# Substitutions in a minibinder against a nucleoside diphosphate kinase regulator

The target is the nucleoside diphosphate kinase regulator from the Parcubacteria group.

Target sequence: MNTIYITKNDYEKLMSLINEKSSYDEHDKNLLAELGRATIVASQEIPNDVITMNSLVIFSDTQSGNQLEYWLVFPEDADITQKKISIFSPIGCALLGYKIGDLIEVDIPGGKKKLKVEKILHQPEAEGNYE

Starting binder sequence: GIDEVIEAVLELAEEGPEDSEEIERRLRRIARRYGVSLSLVEEFWLLLSDYPEAAEEWRRRRQ

The predicted pose of the binder on its target:
Amino acid sequence: MNTIYITKNDYEKLMSLINEKSSYDEHDKNLLAELGRATIVASQEIPNDVITMNSLVIFSDTQSGNQLEYWLVFPEDADITQKKISIFSPIGCALLGYKIGDLIEVDIPGGKKKLKVEKILHQPEAEGNYE
Amino acid sequence: GIDEVIEAVLELAEEGPEDSEEIERRLRRIARRYGVSLSLVEEFWLLLSDYPEAAEEWRRRRQ
């Protein structure tokens, strides 16, 4: 099982958002499970190749070769037309804490897609932003 | 355009059909209707399905 890393700041914000929800769907439960097994580190110590909140990530569909580029954001900032996907989306909750080179499977109608984390174009922590 | 594809995918997700073959057929129809690849429609399905906040997030941005 791959080790995932989450900053303490992101962990606390996500737990607060989840605790505010009146009901949990399947993705909320999966995110809680991921948060429960994550290695929590200070924002200054998170590796530069790990996906954190507000990162800009390139990942690829390994079957088609298509690349996808999205900001992973909190729900209040989500805007699919600006390539900003919510942490609560199926892809968003699958990406957090994984690193460049990781393979992630997601379900689709008719099968599975296997996504590969290709690159992180911006990680706030690598640029000194620890909010 | 892209807004109509997003709305069509959201409507399908809110309808919540259980049959994956029906969902696949509907996604293919969306792709044909709007002249986009099935891969793009599947991308929006992955981004928008199975979380209830998606429609609210979309509507908030359309003001």

Every structure and every effect on binding described here is computed rather than measured.

## 1. I6L and R60M

The starting design is the first template, the running best against which a variant is judged. Its I6, in helix 1, rests against target I80, while its R60, in helix 4, hydrogen-bonds to the backbone of target P75 and E76.

With I6L and R60M, the model finds binding far less likely, and the template stays. The variant cannot be placed reliably, so its contacts are unknown. Methionine lacks arginine's hydrogen-bond donors and leucine branches differently from isoleucine, so either substitution could be responsible.

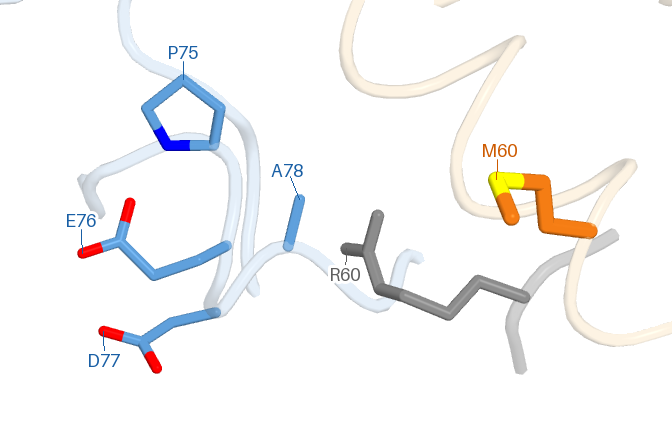
R60M near target P75, E76, D77 and A78, with the old side chain gray, the new one orange and target residues blue. In every panel, a dashed line is a polar contact in that particular model; some don't hold up in repeat predictions, and the text doesn't count them.

## 2. E43W, L46W and P52K

In binder helix 3, E43 touches target L68 and hydrogen-bonds to Y70, and L46 sits against target I91, I108 and K113. Both become tryptophan. Binder P52, which meets target D25 from helix 4, becomes lysine.

This variant is much less likely to bind, by the model, and is dropped. No dependable arrangement of the complex emerges. Two bulky indole rings may crowd the face of helix 3, although their effect cannot be separated from that of P52K.

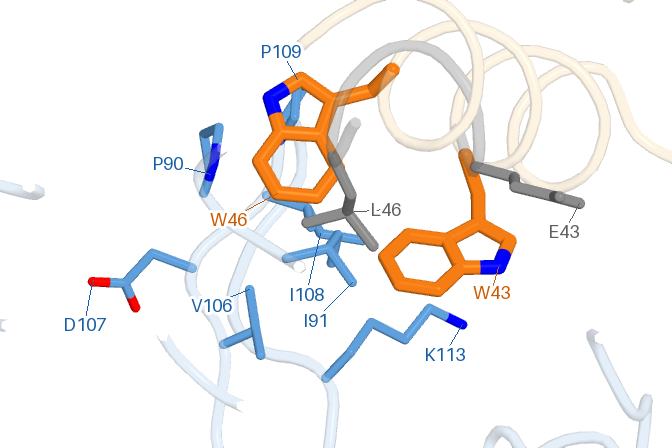
L46W and E43W, with target residues including I91, I108, P109 and K113.

## 3. R61H

Binder R61, near the end of helix 4, hydrogen-bonds to the backbone of target E76, D77 and A78 and lies against D79.

Histidine leaves the predicted likelihood of binding about the same, so the template keeps arginine. H61 hydrogen-bonds to target D79 and touches T81. Elsewhere, contacts shift both ways: binder L46 gains a backbone hydrogen bond with target I91, for example, while binder I6 leaves target I80. The gains and losses plausibly cancel.

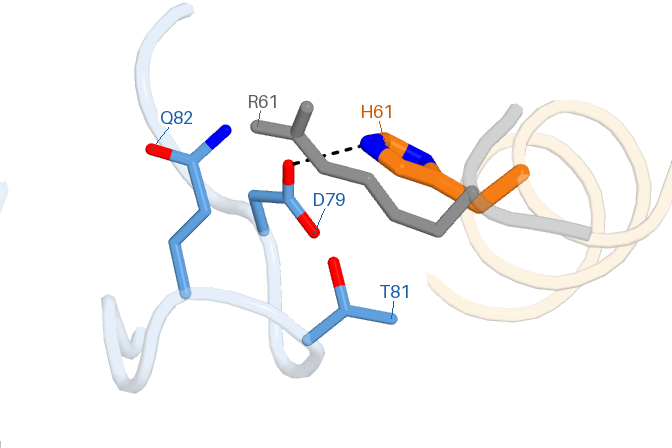
R61H beside target D79, T81 and Q82.

## 4. E24A

Alanine replaces binder E24, a helix 2 residue that only grazes target P109.

The model sees essentially no change in the chance of binding, and the substitution is not kept. A24 does settle against target P109, but this small nonpolar contact apparently adds little. The glutamate's charge seems equally dispensable.

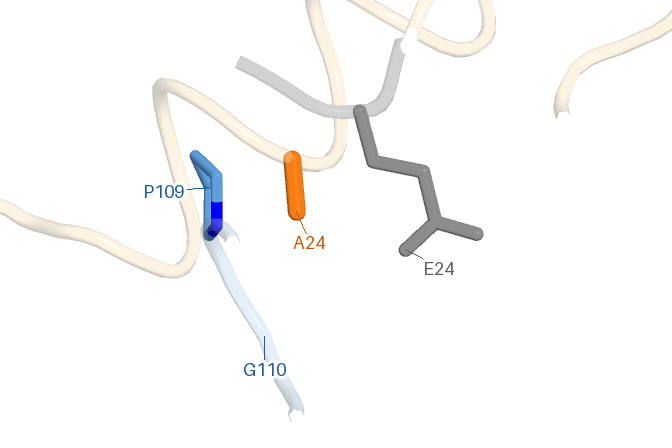
E24A beside target P109 and G110.

## 5. E57R

Binder E57, in helix 4, contacts target A78. Arginine reverses its charge and lengthens the side chain.

Binding becomes less likely in the model, so E57 stays. The variant's position on the target is uncertain, leaving no contacts to explain the result. A positive charge might seem suited to the acidic target residues E76, D77 and D79, but charge matching alone is a poor guide here.

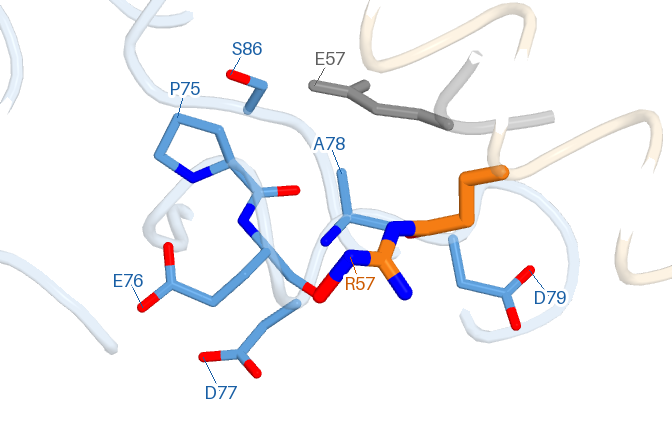
E57R with target P75 through D79 and S86.

## 6. D3S, Y51N and E57L

Binder D3, in helix 1, brushes target T81, and binder E57 touches target A78. Y51, in the binder loop after helix 3, lies across target S86, F88, S89 and P90.

Together, the three substitutions make the binder far less likely to bind, by the model, and none is retained. There is no trustworthy structure to inspect. Trading a broad aromatic ring for a small amide at position 51 is a plausible cause, though this variant does not isolate it.

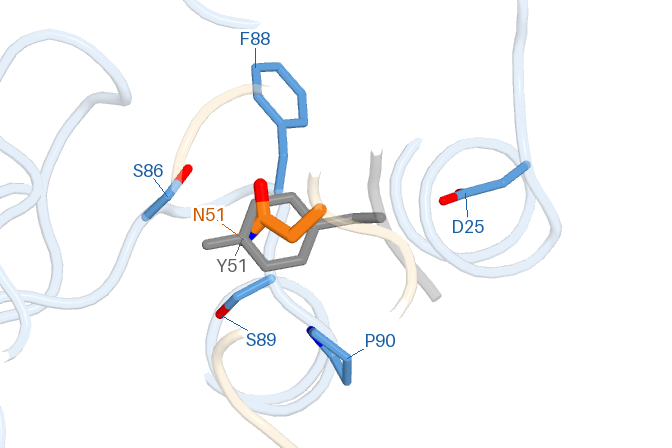
Y51N with target D25, S86, F88, S89 and P90.

## 7. E43K, W45Y and Y51A

Binder E43 hydrogen-bonds to target Y70, and W45, also in binder helix 3, leans on target P109. Binder Y51 covers the target patch around F88 and P90.

The model rates this combination far less likely to bind, and the template is unchanged. It settles on no clear binding mode. A reversed charge, a smaller ring against proline and the removal of the ring at 51 could each contribute.

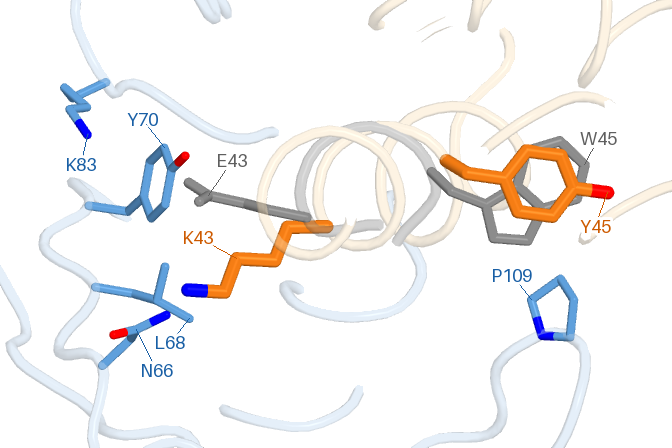
E43K and W45Y with target N66, L68, Y70, K83 and P109.

## 8. E43Y

Binder E43, which touches target L68 and Y70 and hydrogen-bonds to the latter, now changes alone, to tyrosine.

The variant is predicted to be less likely to bind and is set aside. Its contacts cannot be assigned with confidence. Although leucine and tyrosine look like good neighbours for a ring, this site may prefer a slimmer, negatively charged hydrogen-bond acceptor.

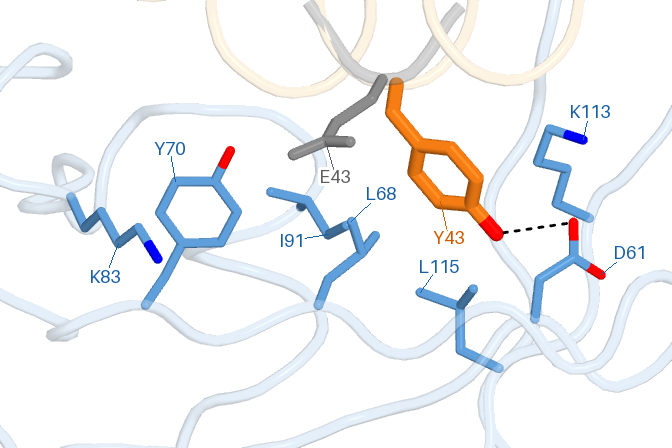
E43Y among target residues including L68, Y70, K83 and I91.

## 9. E24D, E42Q and D50G

Binder E24 skims target P109, and binder E42, in helix 3, has no consistent partner. D50, in the binder loop, rests against target H27.

By the model, this variant is far more likely to bind, and it becomes the template. D24 contacts target P109 and G110, Q42 lies against target I108 and hydrogen-bonds to K113, and G50 only grazes target F88. Binder R60 and R61 each lose a hydrogen bond to the target backbone, while binder E53 no longer sits near the like charge of target D25.

The new contacts, reduced repulsion or glycine's backbone freedom could all help, and no single substitution can take the credit.

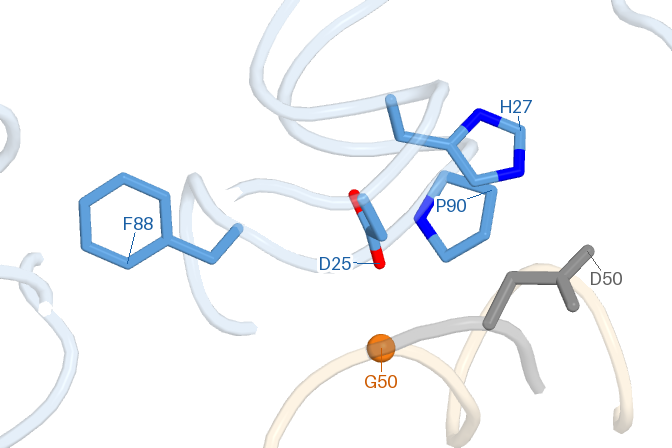
D50G with target D25, H27, F88 and P90.

## 10. S20I and Q42F

In the new template, S20 of helix 2 lightly touches target P109 and G110, while Q42 engages target I108 and K113. Both binder residues become hydrophobic.

The modelled chance of binding falls sharply, and the template holds. No reliable placement is found. Phenylalanine cannot reproduce the hydrogen bond to target K113, and isoleucine may be too bulky beside the target loop.

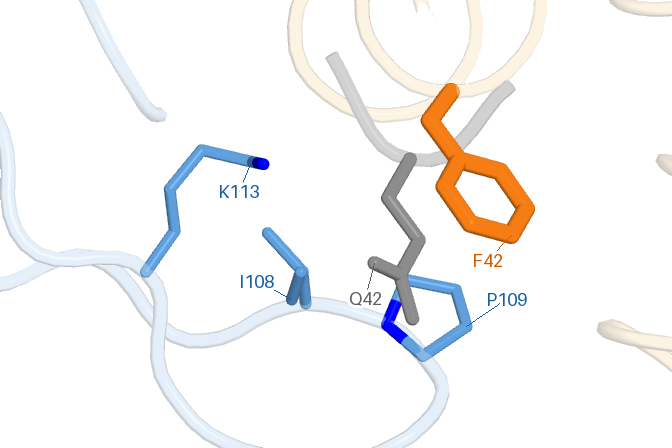
Q42F beside target I108, P109 and K113.

## 11. S20M, E43K and L48V

Binder S20 borders target P109 and G110, and binder L48, in helix 3, contacts target I80. In this template, E43 hydrogen-bonds to target S64 and N66, touches L68 and sits near the negatively charged D61.

The model judges the variant much less likely to bind, so it is discarded. Its bound geometry is unresolved. Lysine might ease repulsion from target D61, but it cannot accept hydrogen bonds as glutamate does. A shorter side chain at 48 or a larger one at 20 may also matter.

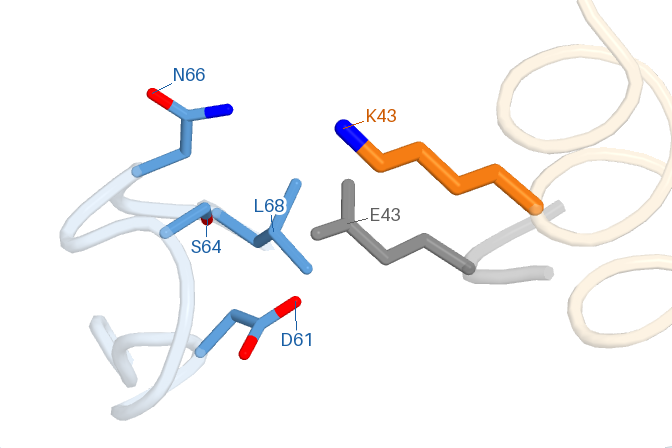
E43K with target D61, S64, N66 and L68.

## 12. E43Q and S49L

Binder E43, the partner of target S64 and N66, becomes its neutral amide. Binder S49, a loop residue in marginal contact with target P90, becomes leucine.

Binding is far less likely according to the model, and neither substitution is carried forward. The complex is too uncertain to read. Glutamine preserves size and can still hydrogen-bond, which suggests that the charge at 43 matters, that the loop cannot accommodate leucine, or both.

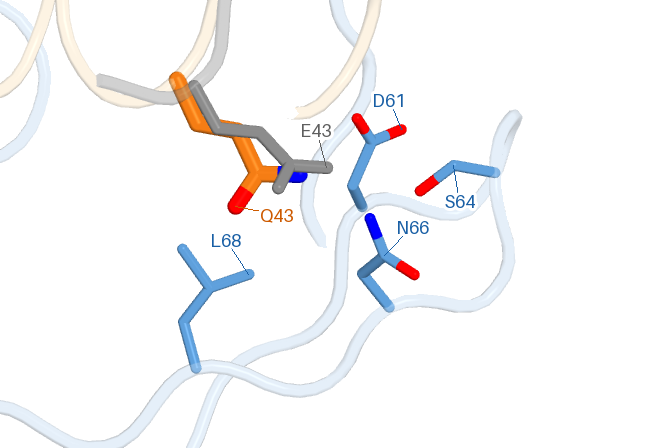
E43Q with target D61, S64, N66 and L68.

## 13. E57N

Binder E57, by now only in glancing contact with target A78, changes to the shorter, neutral asparagine.

This variant is more likely to bind, by the model, and takes over as the template. N57 has no persistent target contact, but the backbone of binder G50 gains a hydrogen bond to target H27. The benefit may therefore be indirect. Loss of negative charge is not a sufficient explanation, since arginine here fares poorly on the starting design.

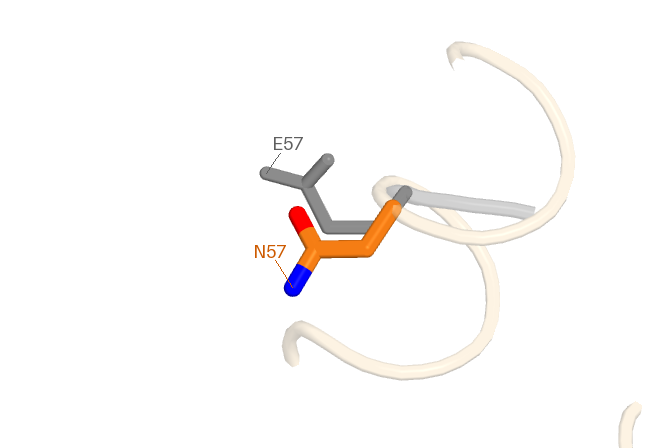
E57N, with no target residue near enough to be drawn.

## 14. I6T, L46V and L47F

Binder I6 touches target I80, and binder L46 meets target L68, I91 and K113. Its helix 3 neighbour L47 nestles among target L68, Y70, I80, I85 and I91.

The three substitutions leave the design far less likely to bind in the model, and the template stands. T6 only skims target I80 and T81. V46 keeps target I91 and reaches I108 but loses L68 and K113. F47 retains all of leucine's partners and adds target F59.

Reaching an extra residue does not guarantee a better fit. The ring may crowd this hydrophobic patch, or the smaller side chains at 6 and 46 may leave gaps.

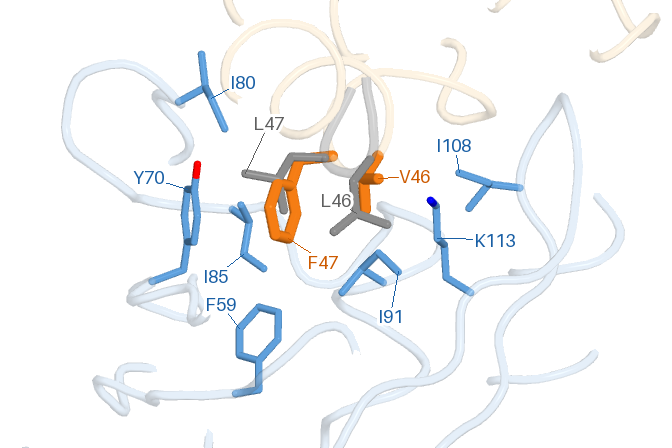
L47F and L46V with target F59, Y70, I80, I85, I91, I108 and K113.

## 15. Y51F and W58F

Binder Y51 covers target S86, F88, S89 and P90 and hydrogen-bonds to S86. Binder W58, in helix 4, touches target I80 and T81. Both become phenylalanine.

The predicted likelihood of binding rises, making this variant the template. F51 keeps the same neighbours without the hydrogen bond, and F58 touches only target T81. The ring at 51 thus seems to matter more than its hydroxyl. The contacts do not explain the gain, which could come from either substitution.

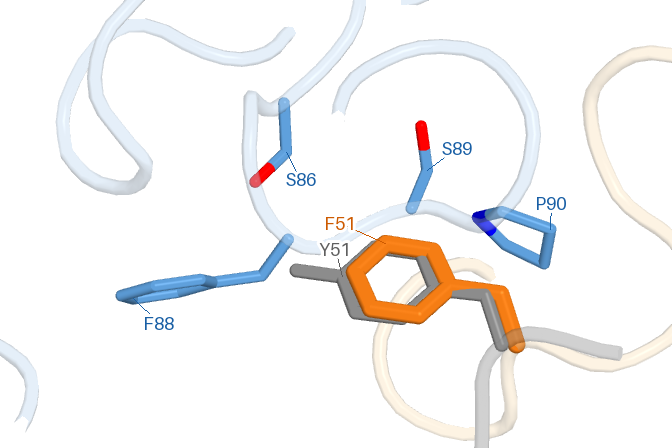
Y51F against target S86, F88, S89 and P90.

## 16. I6S and W45Y

Binder I6 sits against target I80. Binder W45 lies on target P109 and, in this template, also hydrogen-bonds to its backbone.

With serine and tyrosine in their places, the model considers binding much less likely, and both are rejected. It offers no convincing docked structure. Serine probably gives up the hydrophobic contact, and tyrosine may not match tryptophan's combination of broad ring and well-placed donor. Their shares are unknown.

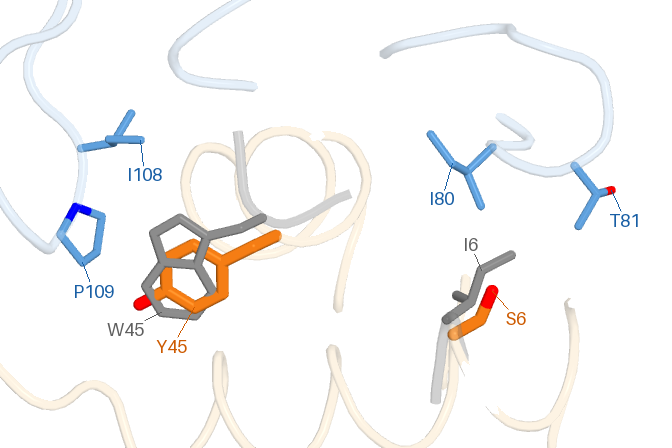
W45Y and I6S with target I80, T81, I108 and P109.

## 17. F51L

Binder F51 spans target S86, F88, S89 and P90. Leucine keeps the position hydrophobic but removes the ring.

The variant is less likely to bind, by the model, so phenylalanine remains. L51 reaches only target S89, and binder F58 loses its contact with target T81. Hydrophobicity alone appears insufficient, with a flat ring covering this patch better.

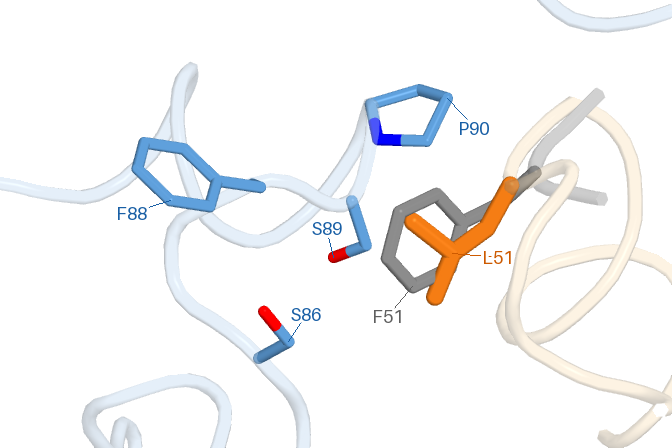
F51L against target S86, F88, S89 and P90.

## The resulting design and what the target favors

The best design overall is variant 15, which carries E24D, E42Q, D50G, Y51F, E57N and W58F. By the model, it is far more likely to bind than the starting design, and its interface is predicted with confidence.

Final binder sequence: GIDEVIEAVLELAEEGPEDSEEIDRRLRRIARRYGVSLSLVQEFWLLLSGFPEAAENFRRRRQ

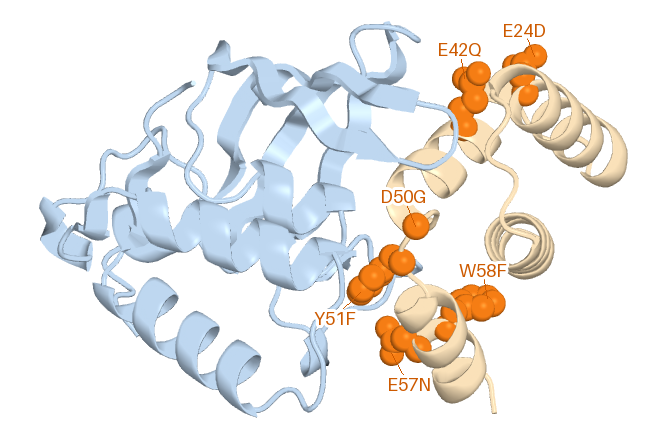
The final complex, with the target pale blue, the binder pale orange and side chains that differ from the start as orange spheres.

The predictions favor a hydrophobic interface centred on binder helix 3. Leucines at 46 and 47 together cover target L68, Y70, I85 and I91, while binder I6, F44, L47 and L48 surround target I80. Binder I23, W45 and S49 meet target P109, and an aromatic ring at binder position 51 suits the patch around target F88 and P90.

Polar contacts border this core. Binder E43 hydrogen-bonds to target Y70 and forms a salt bridge with K83. Binder R61 engages the backbone of target E76 and A78, though histidine serves about as well in the starting design. The predictions also favor asparagine at binder position 57, D24, Q42 and G50 as a group, and F51 and F58 as a pair, although positions 24, 42, 50 and 57 make no steady contact in the final complex.

The clearest things to avoid in the binder, each tested alone, are tyrosine at 43, leucine at 51 and arginine at 57. Combined substitutions also argue, less directly, against any other tested replacement of E43, smaller residues at 6, 45 or 48, resizing the leucines at 46 and 47, and hydrophobic bulk at 20, 42 or 49.